# Mutations of a minibinder against a Demequina ECF sigma factor

The target was an RNA polymerase sigma-70 factor of the ECF subfamily from Demequina, or possibly one domain of it. The site lay toward its C-terminal end, on a mostly helical surface that mixes hydrophobic and charged side chains.

Target sequence: MTLGPAFDSVLTAARSGEEWAWTALYLDLAGPVRGYLAGRGSPEPEDEASETFLHVARGIGRFTGTERDFRAWVFSIAHRRMVDAHRRARVRPVAAAGSSDEVSASELAPSAEQQVLLRYGLEGARELLAGLSEDQRQILLLRVVGELSVRETAAVIGKSESAVKVAQHRAIQALRRAAQRQHSRPGGPV

Starting binder sequence: MSEEEKTREEDKKYLKAYRKIKAKLEAFLKKHEKEEGFTPKQINALKFIIGILKKLIKELENQL

Computed backbone of the complex, before any changes:
């Protein structure tokens, strides 16, 4: 979903502190941001999405650009938060996990069909995504869930466009092989 | 070959690869959809990957 022709007026109102404008920005991007965070392994995607938008609020006065630039900027913040979270997890391993809050997050979808597919797809693919390298996972999620271009994705993660294309292709191949292994026994045709 | 031609040829190779992978996964899903024992998780994982490929293919088709 996009705000389209309304984006410039919404951005101006948000900078002025108007709550309706912040609500519009949040409803537009919160679903995709939660999907990205969940795909990156956040145990609390809704809380991390809220933190992402708090950082957006702190920086929106200095933001310039198109709606596409704004989307990429929001995802760059979410990306940085997951990079930092992964660094902390390597130092402090998670001891136990409760996952009872996933149902409430699903009620914020732009459409019921889109939310159901996103929820089941991400949940059903979690083990597959865990088998990817960090670069492969973050690139795939930014490209598909974030809807960022190759160029925008390259800028967010600090790699070349060619590196993004290669990693994306390798991620797709790895996902295909893993999904077929989950269903097929070893030695079966693929 | 110019840089633009190299990029276009590279993208054609990715488009061909993604179409082939998508077709294989769709055939696999269709073959096994009617078999009892498929879990919703397994079906959703295949549909998720197919959905990714549809999006990537559409984007490359628009560029070429």
């Amino acid at each position: 979903m996009t705000l389209g022709p309304a984006f410039d007026s919404v951005l101006t109102a948000a900078r002025s502190g108007e709550e309706w404008a912040w609500t519009a920005l949040y409803l537009d991007l919160a679903g995709p941001v939660r999907g990205y965070l969940a795909g990156r392994g956040s145990p609390e995607p809704e809380d991390e999405a809220s933190e992402t938008f708090l950082h957006v609020a702190r920086g929106i006065g200095r933001f310039t650009g198109t709606e596409r630039d704004f989307r990429a900027w929001v995802f760059s913040i979410a990306h940085r938060r997951m990079v930092d979270a992964h660094r902390r997890a390597r130092v402090r391993p998670v001891a136990a996990a409760g996952s009872s809050d996933e149902v409430s997050a699903s009620e914020l979808a732009p459409s019921a069909e889109q939310q159901v597919l996103l929820r089941y797809g991400l949940e059903g693919a979690r083990e597959l995504l865990a088998g990817l390298s960090e670069d492969q996972r973050q690139i795939l999620l930014l490209r598909v869930v974030g809807e960022l271009s190759v160029r925008e994705t390259a800028a967010v993660i600090g790699k070349s466009e060619s590196a993004v294309k290669v990693a994306q292709h390798r991620a797709i191949q790895a996902l295909r092989r893993a999904a077929q292994r989950q269903h097929s026994r070893p030695g079966g045709p693929v | 070959m110019s840089e633009e031609e190299k990029t276009r040829e590279e993208d054609k190779k990715y488009l061909k690869a993604y179409r082939k992978i998508k077709a294989k996964l769709e055939a696999f899903l269709k073959k096994h959809e009617k078999e009892e024992g498929f879990t919703p998780k397994q079906i959703n994982a295949l549909k998720f990957i197919i959905g990714i490929l549809k999006k990537l293919i559409k984007e490359l088709e628009n560029q070429l």

All structures and binding outcomes here were computed, not measured. The 64-residue binder had two helices joined by a loop, and it began without a reliable placement on the target. Each design mutated the best binder so far, called the reference, and was compared with it.

## Design 1: Y14R and I49V

With Y14R in helix 1 and I49V in helix 2, the binder was predicted to bind more weakly. An aromatic ring became a flexible cation, and an aliphatic side chain lost a methylene. Neither version had a dependable pose, so contacts could not apportion the loss. Both mutations were dropped.

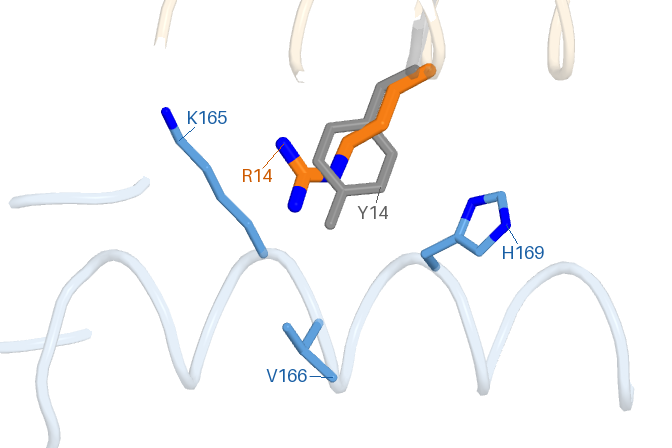
Y14R near target K165, V166 and H169, with the old side chain in gray, the new one in orange and target residues in blue. Here and below, any dashes link polar atoms that lie close in one sampled model; the description keeps to bonds found in a majority of the models.

## Design 2: E35D

E35D left predicted affinity about the same. It shortened a loop side chain while preserving its negative charge. The binder's placement stayed uncertain, and E35 was retained.

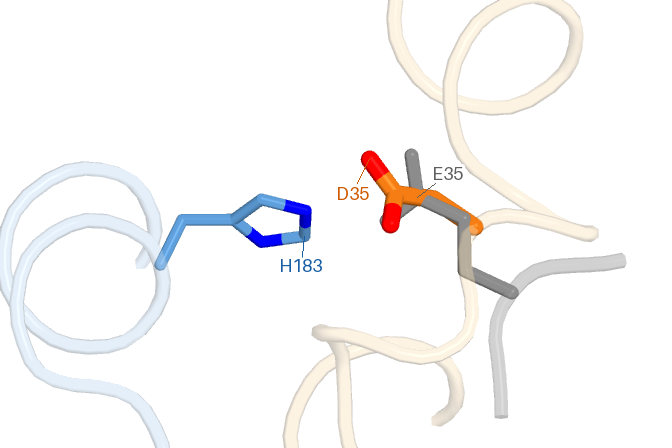
E35D with target H183.

## Design 3: L53F

The modelled interaction got weaker with L53F. This helix 2 position stayed hydrophobic but took on a larger, more rigid side chain. No trustworthy pose was available to show whether bulk was the problem, and the leucine stayed.

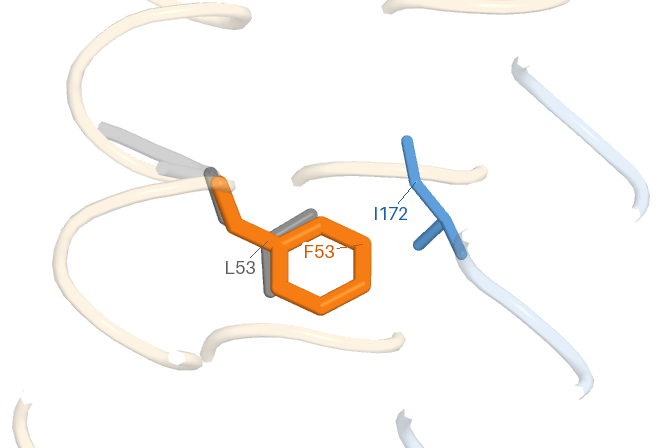
L53F beside target I172.

## Design 4: Y14V

Y14V was predicted to diminish binding and was discarded. Valine offers less surface than tyrosine and is less favorable in a helix. Either could have mattered, but the binder still had no settled position from which to judge.

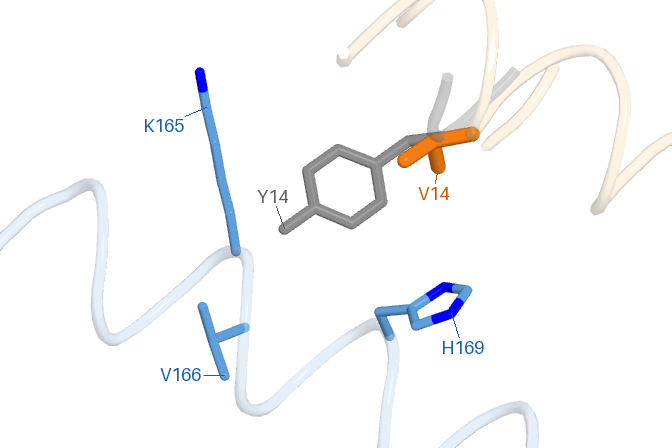
Y14V near target K165, V166 and H169.

## Design 5: D11W

Predicted affinity was lower with D11W. A small acid on helix 1 gave way to a large neutral ring system. The uncertain poses could not distinguish lost charge from added bulk, and D11 remained.

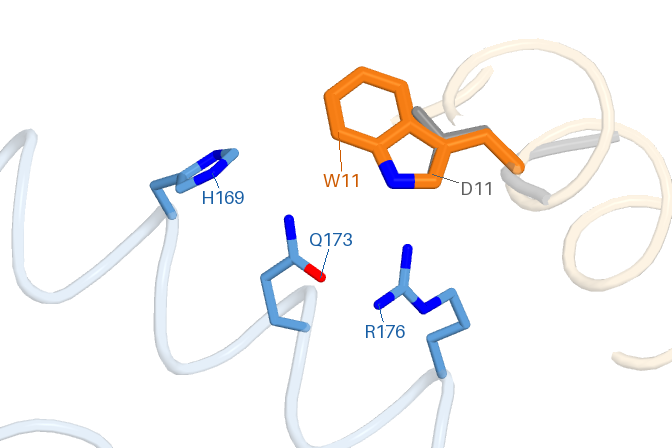
D11W with target H169, Q173 and R176, the old binder overlaid on the new pose.

## Design 6: I52L

I52L made little difference to predicted binding. Unlike the reference, however, it had a defined pose, with the helix 2 leucine resting against target L140, V144 and I172. These aliphatic partners suited a hydrophobic residue, but the mutation brought no clear advantage and was not adopted.

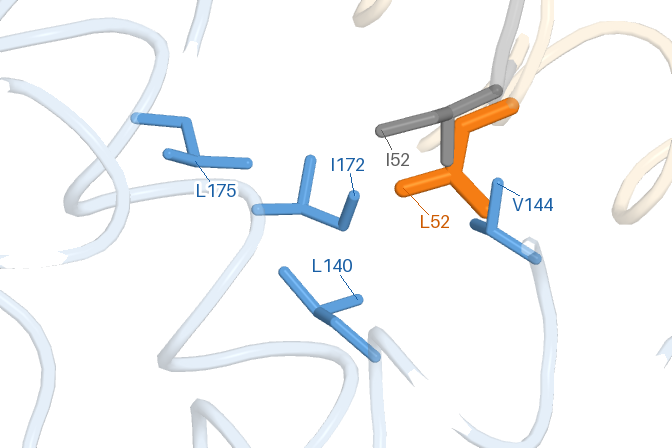
I52L among target L140, V144, I172 and L175.

## Design 7: Y18Q

The Y18Q binder was predicted to bind more weakly. Glutamine preserved hydrogen-bonding capacity on helix 1 but gave up the aromatic face. That suggested a role for the ring, although no reliable contacts supported the inference. Y18 was kept.

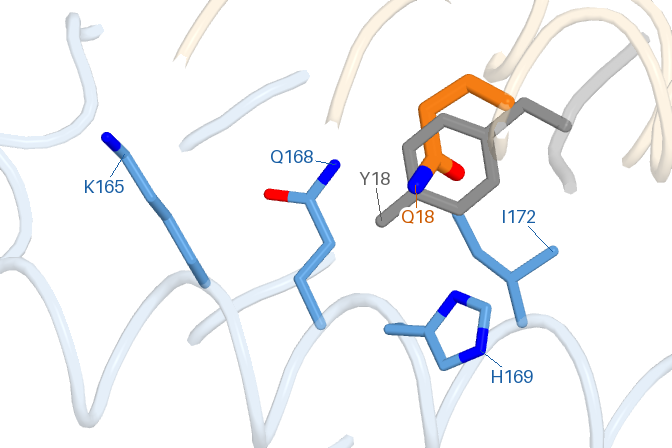
Y18Q near target K165, Q168, H169 and I172.

## Design 8: E10M and A17L

Together, E10M and A17L weakened the modelled interaction. They made helix 1 more hydrophobic and removed a negative charge. The pose remained unresolved, the two effects could not be separated, and neither mutation went forward.

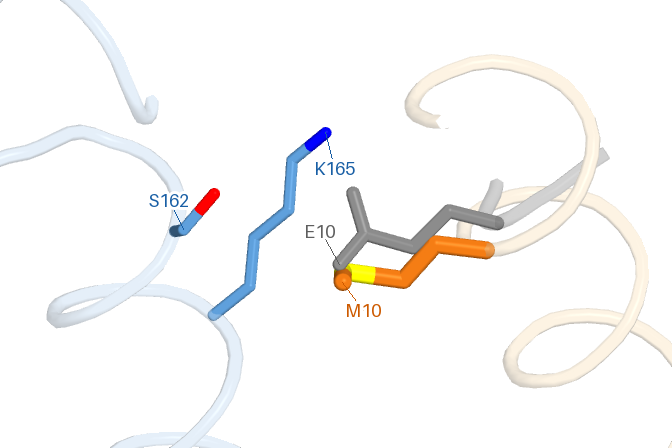
E10M near target S162 and K165.

## Design 9: Y14F

With Y14F, predicted affinity was essentially unchanged. There was again no firm pose, but the contrast with valine suggested that the ring at this position mattered more than its hydroxyl. The starting sequence remained the reference.

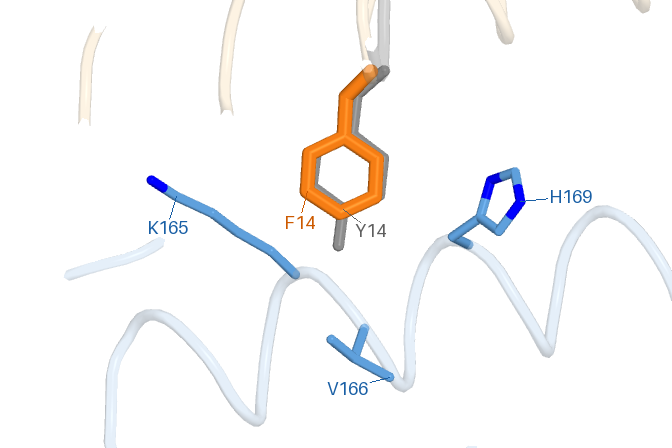
Y14F near target K165, V166 and H169.

## Design 10: F38I and A45N

F38I and A45N were predicted to boost binding greatly. The binder now took a well-defined pose, with I38 in the loop touching target H183 and N45 in helix 2 lying against target L128.

Asparagine reaches farther than alanine and may have filled space beside the leucine, while isoleucine may have suited the loop better than a phenyl ring. Neither mutation was tested alone, so the credit belonged to the pair. This design became the reference.

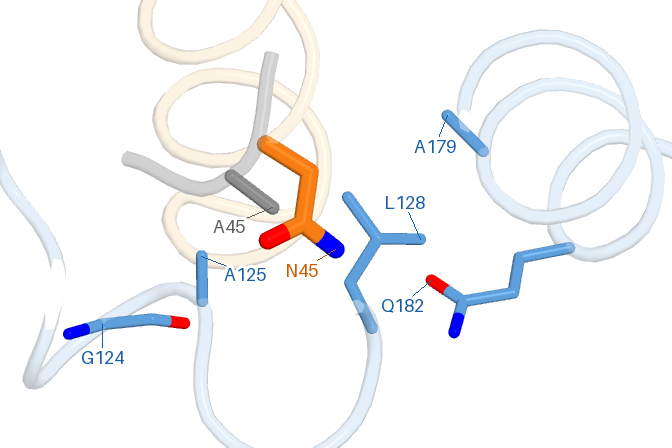
A45N among target G124, A125, L128, A179 and Q182.

## Design 11: F48Y and L56A

Predicted affinity fell sharply with F48Y and L56A, both in helix 2. In the reference, F48 had nestled among target Y120, G121, L122, A125 and L129, while L56 leaned on target Q168 and I172.

The mutations put a hydroxyl into a largely nonpolar pocket and cut back a hydrophobic contact farther along the helix. Either could have explained why the binder lost its defined pose. Both were rejected.

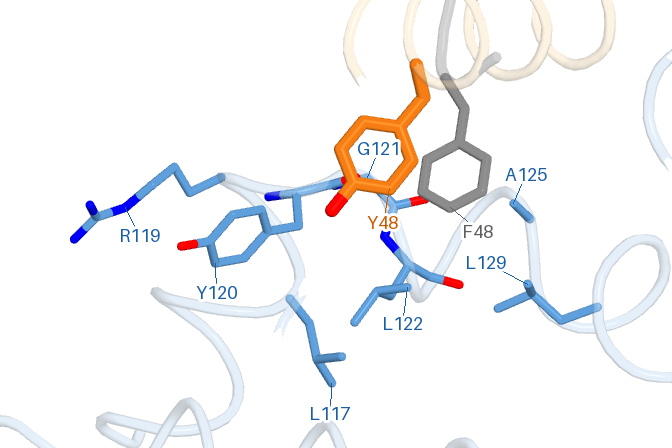
F48Y with target Y120, G121, L122, A125 and L129, the variant overlaid on the earlier pose.

## Design 12: K55Y

The K55Y binder was predicted to bind more tightly. The helix 2 lysine had formed a salt bridge with target E147, whereas the tyrosine packed against target Q114, V144 and E147. A broad ring contact was apparently worth more here than the charge pair.

Elsewhere, binder I21 replaced binder I52 in contact with target I172, and binder H32 reached target H183. These shifts may also have contributed. K55Y joined the reference.

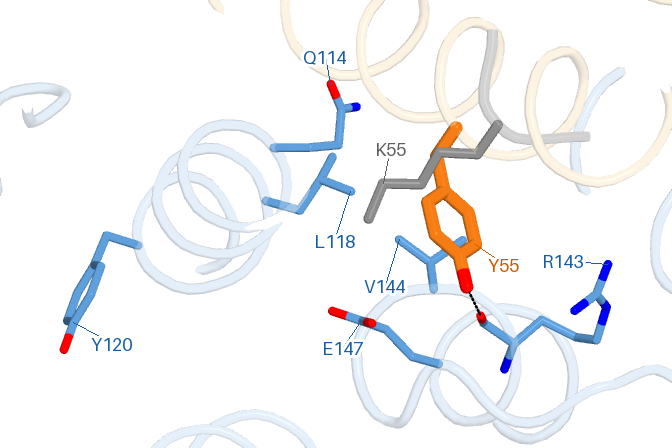
K55Y near target Q114, V144 and E147.

## Design 13: K24E

K24E strengthened the modelled interaction. The lysine on helix 1 had made no consistent contact with the target. The glutamate formed a salt bridge with target R176 and a hydrogen bond to target Q180, and binder I21 also came to rest against that arginine.

Reversing the charge probably turned an unfavorable neighbor of the arginine into a partner. The mutation was carried forward.

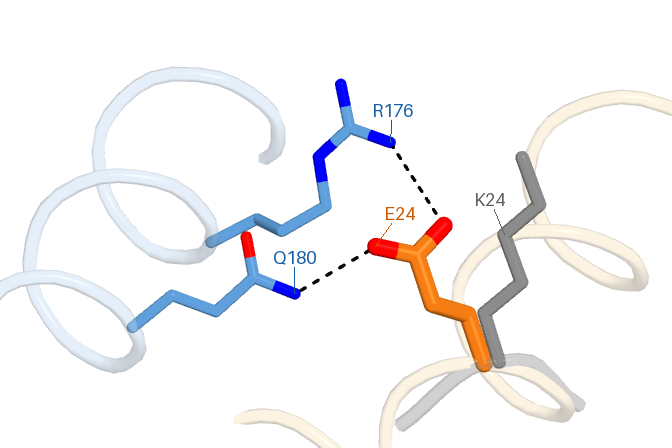
K24E with target R176 and Q180.

## Design 14: F48Y

On its own, F48Y was predicted to diminish binding severely. The phenylalanine had occupied the pocket formed by target Y120, G121, L122, A125 and L129, and the tyrosine variant could not be placed reliably.

The added hydroxyl likely either crowded the pocket or was buried without a hydrogen-bond partner. This suggested that F48Y could have accounted for the loss in design 11 without L56A. F48 stayed.

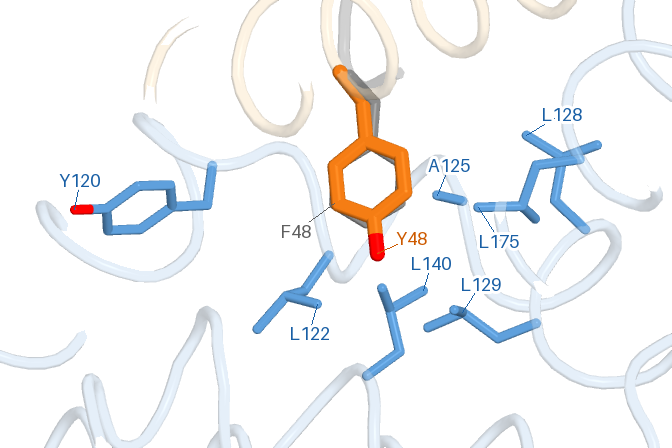
F48Y with target Y120, L122, A125 and L129, the variant overlaid on the earlier pose.

## Design 15: K41Y and F48H

The modelled interaction became much weaker with K41Y and F48H. On helix 2, K41 had paired with target E127 and F48 had filled the hydrophobic pocket. The variant lacked that positive charge, offered the pocket a smaller polar ring, and had no credible pose.

The result fitted a pocket that disfavors polar rings, though the lost salt bridge could also have been responsible. Neither mutation was retained.

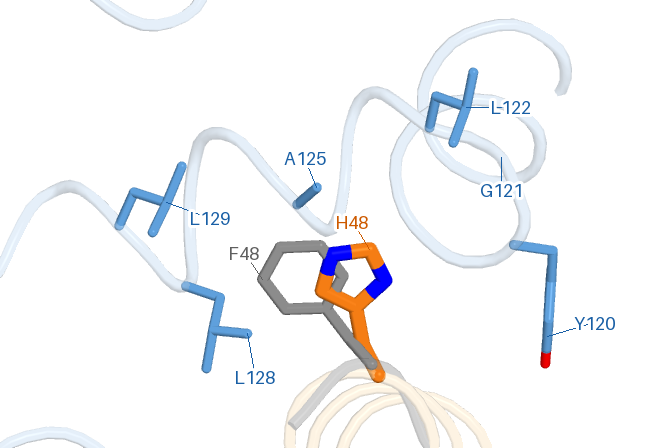
F48H among target Y120, G121, L122, A125, L128 and L129.

## Design 16: E10Q

Predicted affinity was far lower with E10Q. The helix 1 glutamate had formed a salt bridge with target K165, and with glutamine the binder's placement became uncertain.

Because the two side chains are nearly the same size, the missing charge was the likely cause. That reading also fitted design 8, where methionine neutralized this position alongside another mutation. E10 was kept.

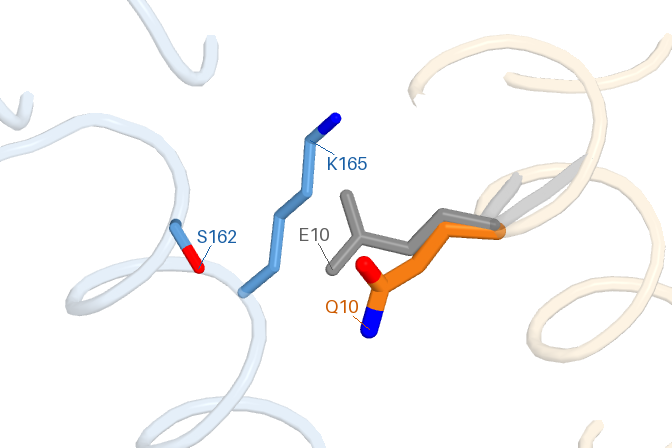
E10Q near target S162 and K165, the variant overlaid on the earlier pose.

## Design 17: L25H and L56D

The binder carrying L25H and L56D was predicted to bind more weakly. On helix 1, L25 had packed against target Q180, but the histidine only grazed target R176. On helix 2, the aspartate gave up leucine's contact with target I172, stayed against target Q168, hydrogen-bonded to it, and formed a salt bridge with target R143.

Binder N44, L46 and I52 gained contacts with target G124, H183 and I172, respectively. Helix 1, however, lost the links from E10 to target K165, Y18 to target Q168 and E24 to target Q180. The new interactions apparently did not compensate, although neither mutation could be blamed alone. Both were dropped.

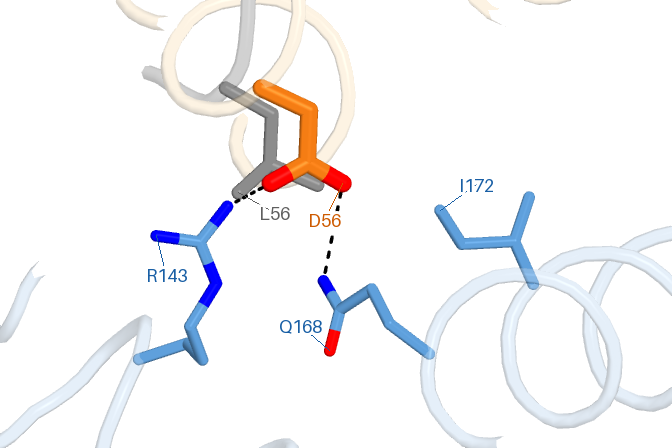
L56D with target R143, Q168 and I172.

## The final design

The best binder was design 13, carrying F38I, A45N, K55Y and K24E. Its predicted binding was far stronger than that of the starting sequence, and its interface was modelled with confidence.

Final binder sequence: MSEEEKTREEDKKYLKAYRKIKAELEAFLKKHEKEEGITPKQINNLKFIIGILKYLIKELENQL

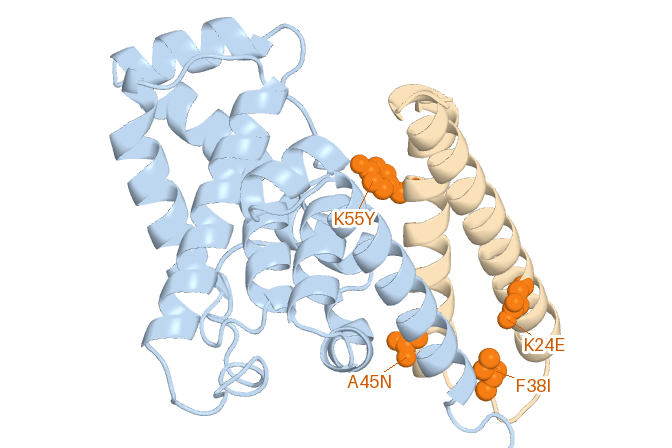
The final complex, with the target in pale blue, the binder in pale orange and side chains that differ from the start as orange spheres.

## What the predictions favored

On binder helix 2, the predictions favored phenylalanine at position 48, in the pocket around target L122, A125 and L129. Aliphatic L46, I49, I52, L53 and L56 extended the packing across target L128, L140, V144, I172, L175 and A179. Tyrosine was preferred to lysine at position 55, beside target V144 and E147. N45 and I38 were favored as a pair, though only N45 kept its contact in the final model.

On binder helix 1, the preference was for acids facing the target's basic residues: E10 and D11 at target K165, and E24 at target R176. Aromatic Y14 and Y18 lay against target H169, with I21 and L25 packing farther along. Binder K41 and E59 on helix 2 added salt bridges to target E127 and R143, though neither was tested alone.

The clearest things to avoid, by these predictions, were a hydroxyl on the ring at binder position 48 and a neutral residue at position 10. Removing the rings at 14 or 18, placing bulky aromatics at 11 or 53, and making 25 and 56 polar together were also disfavored.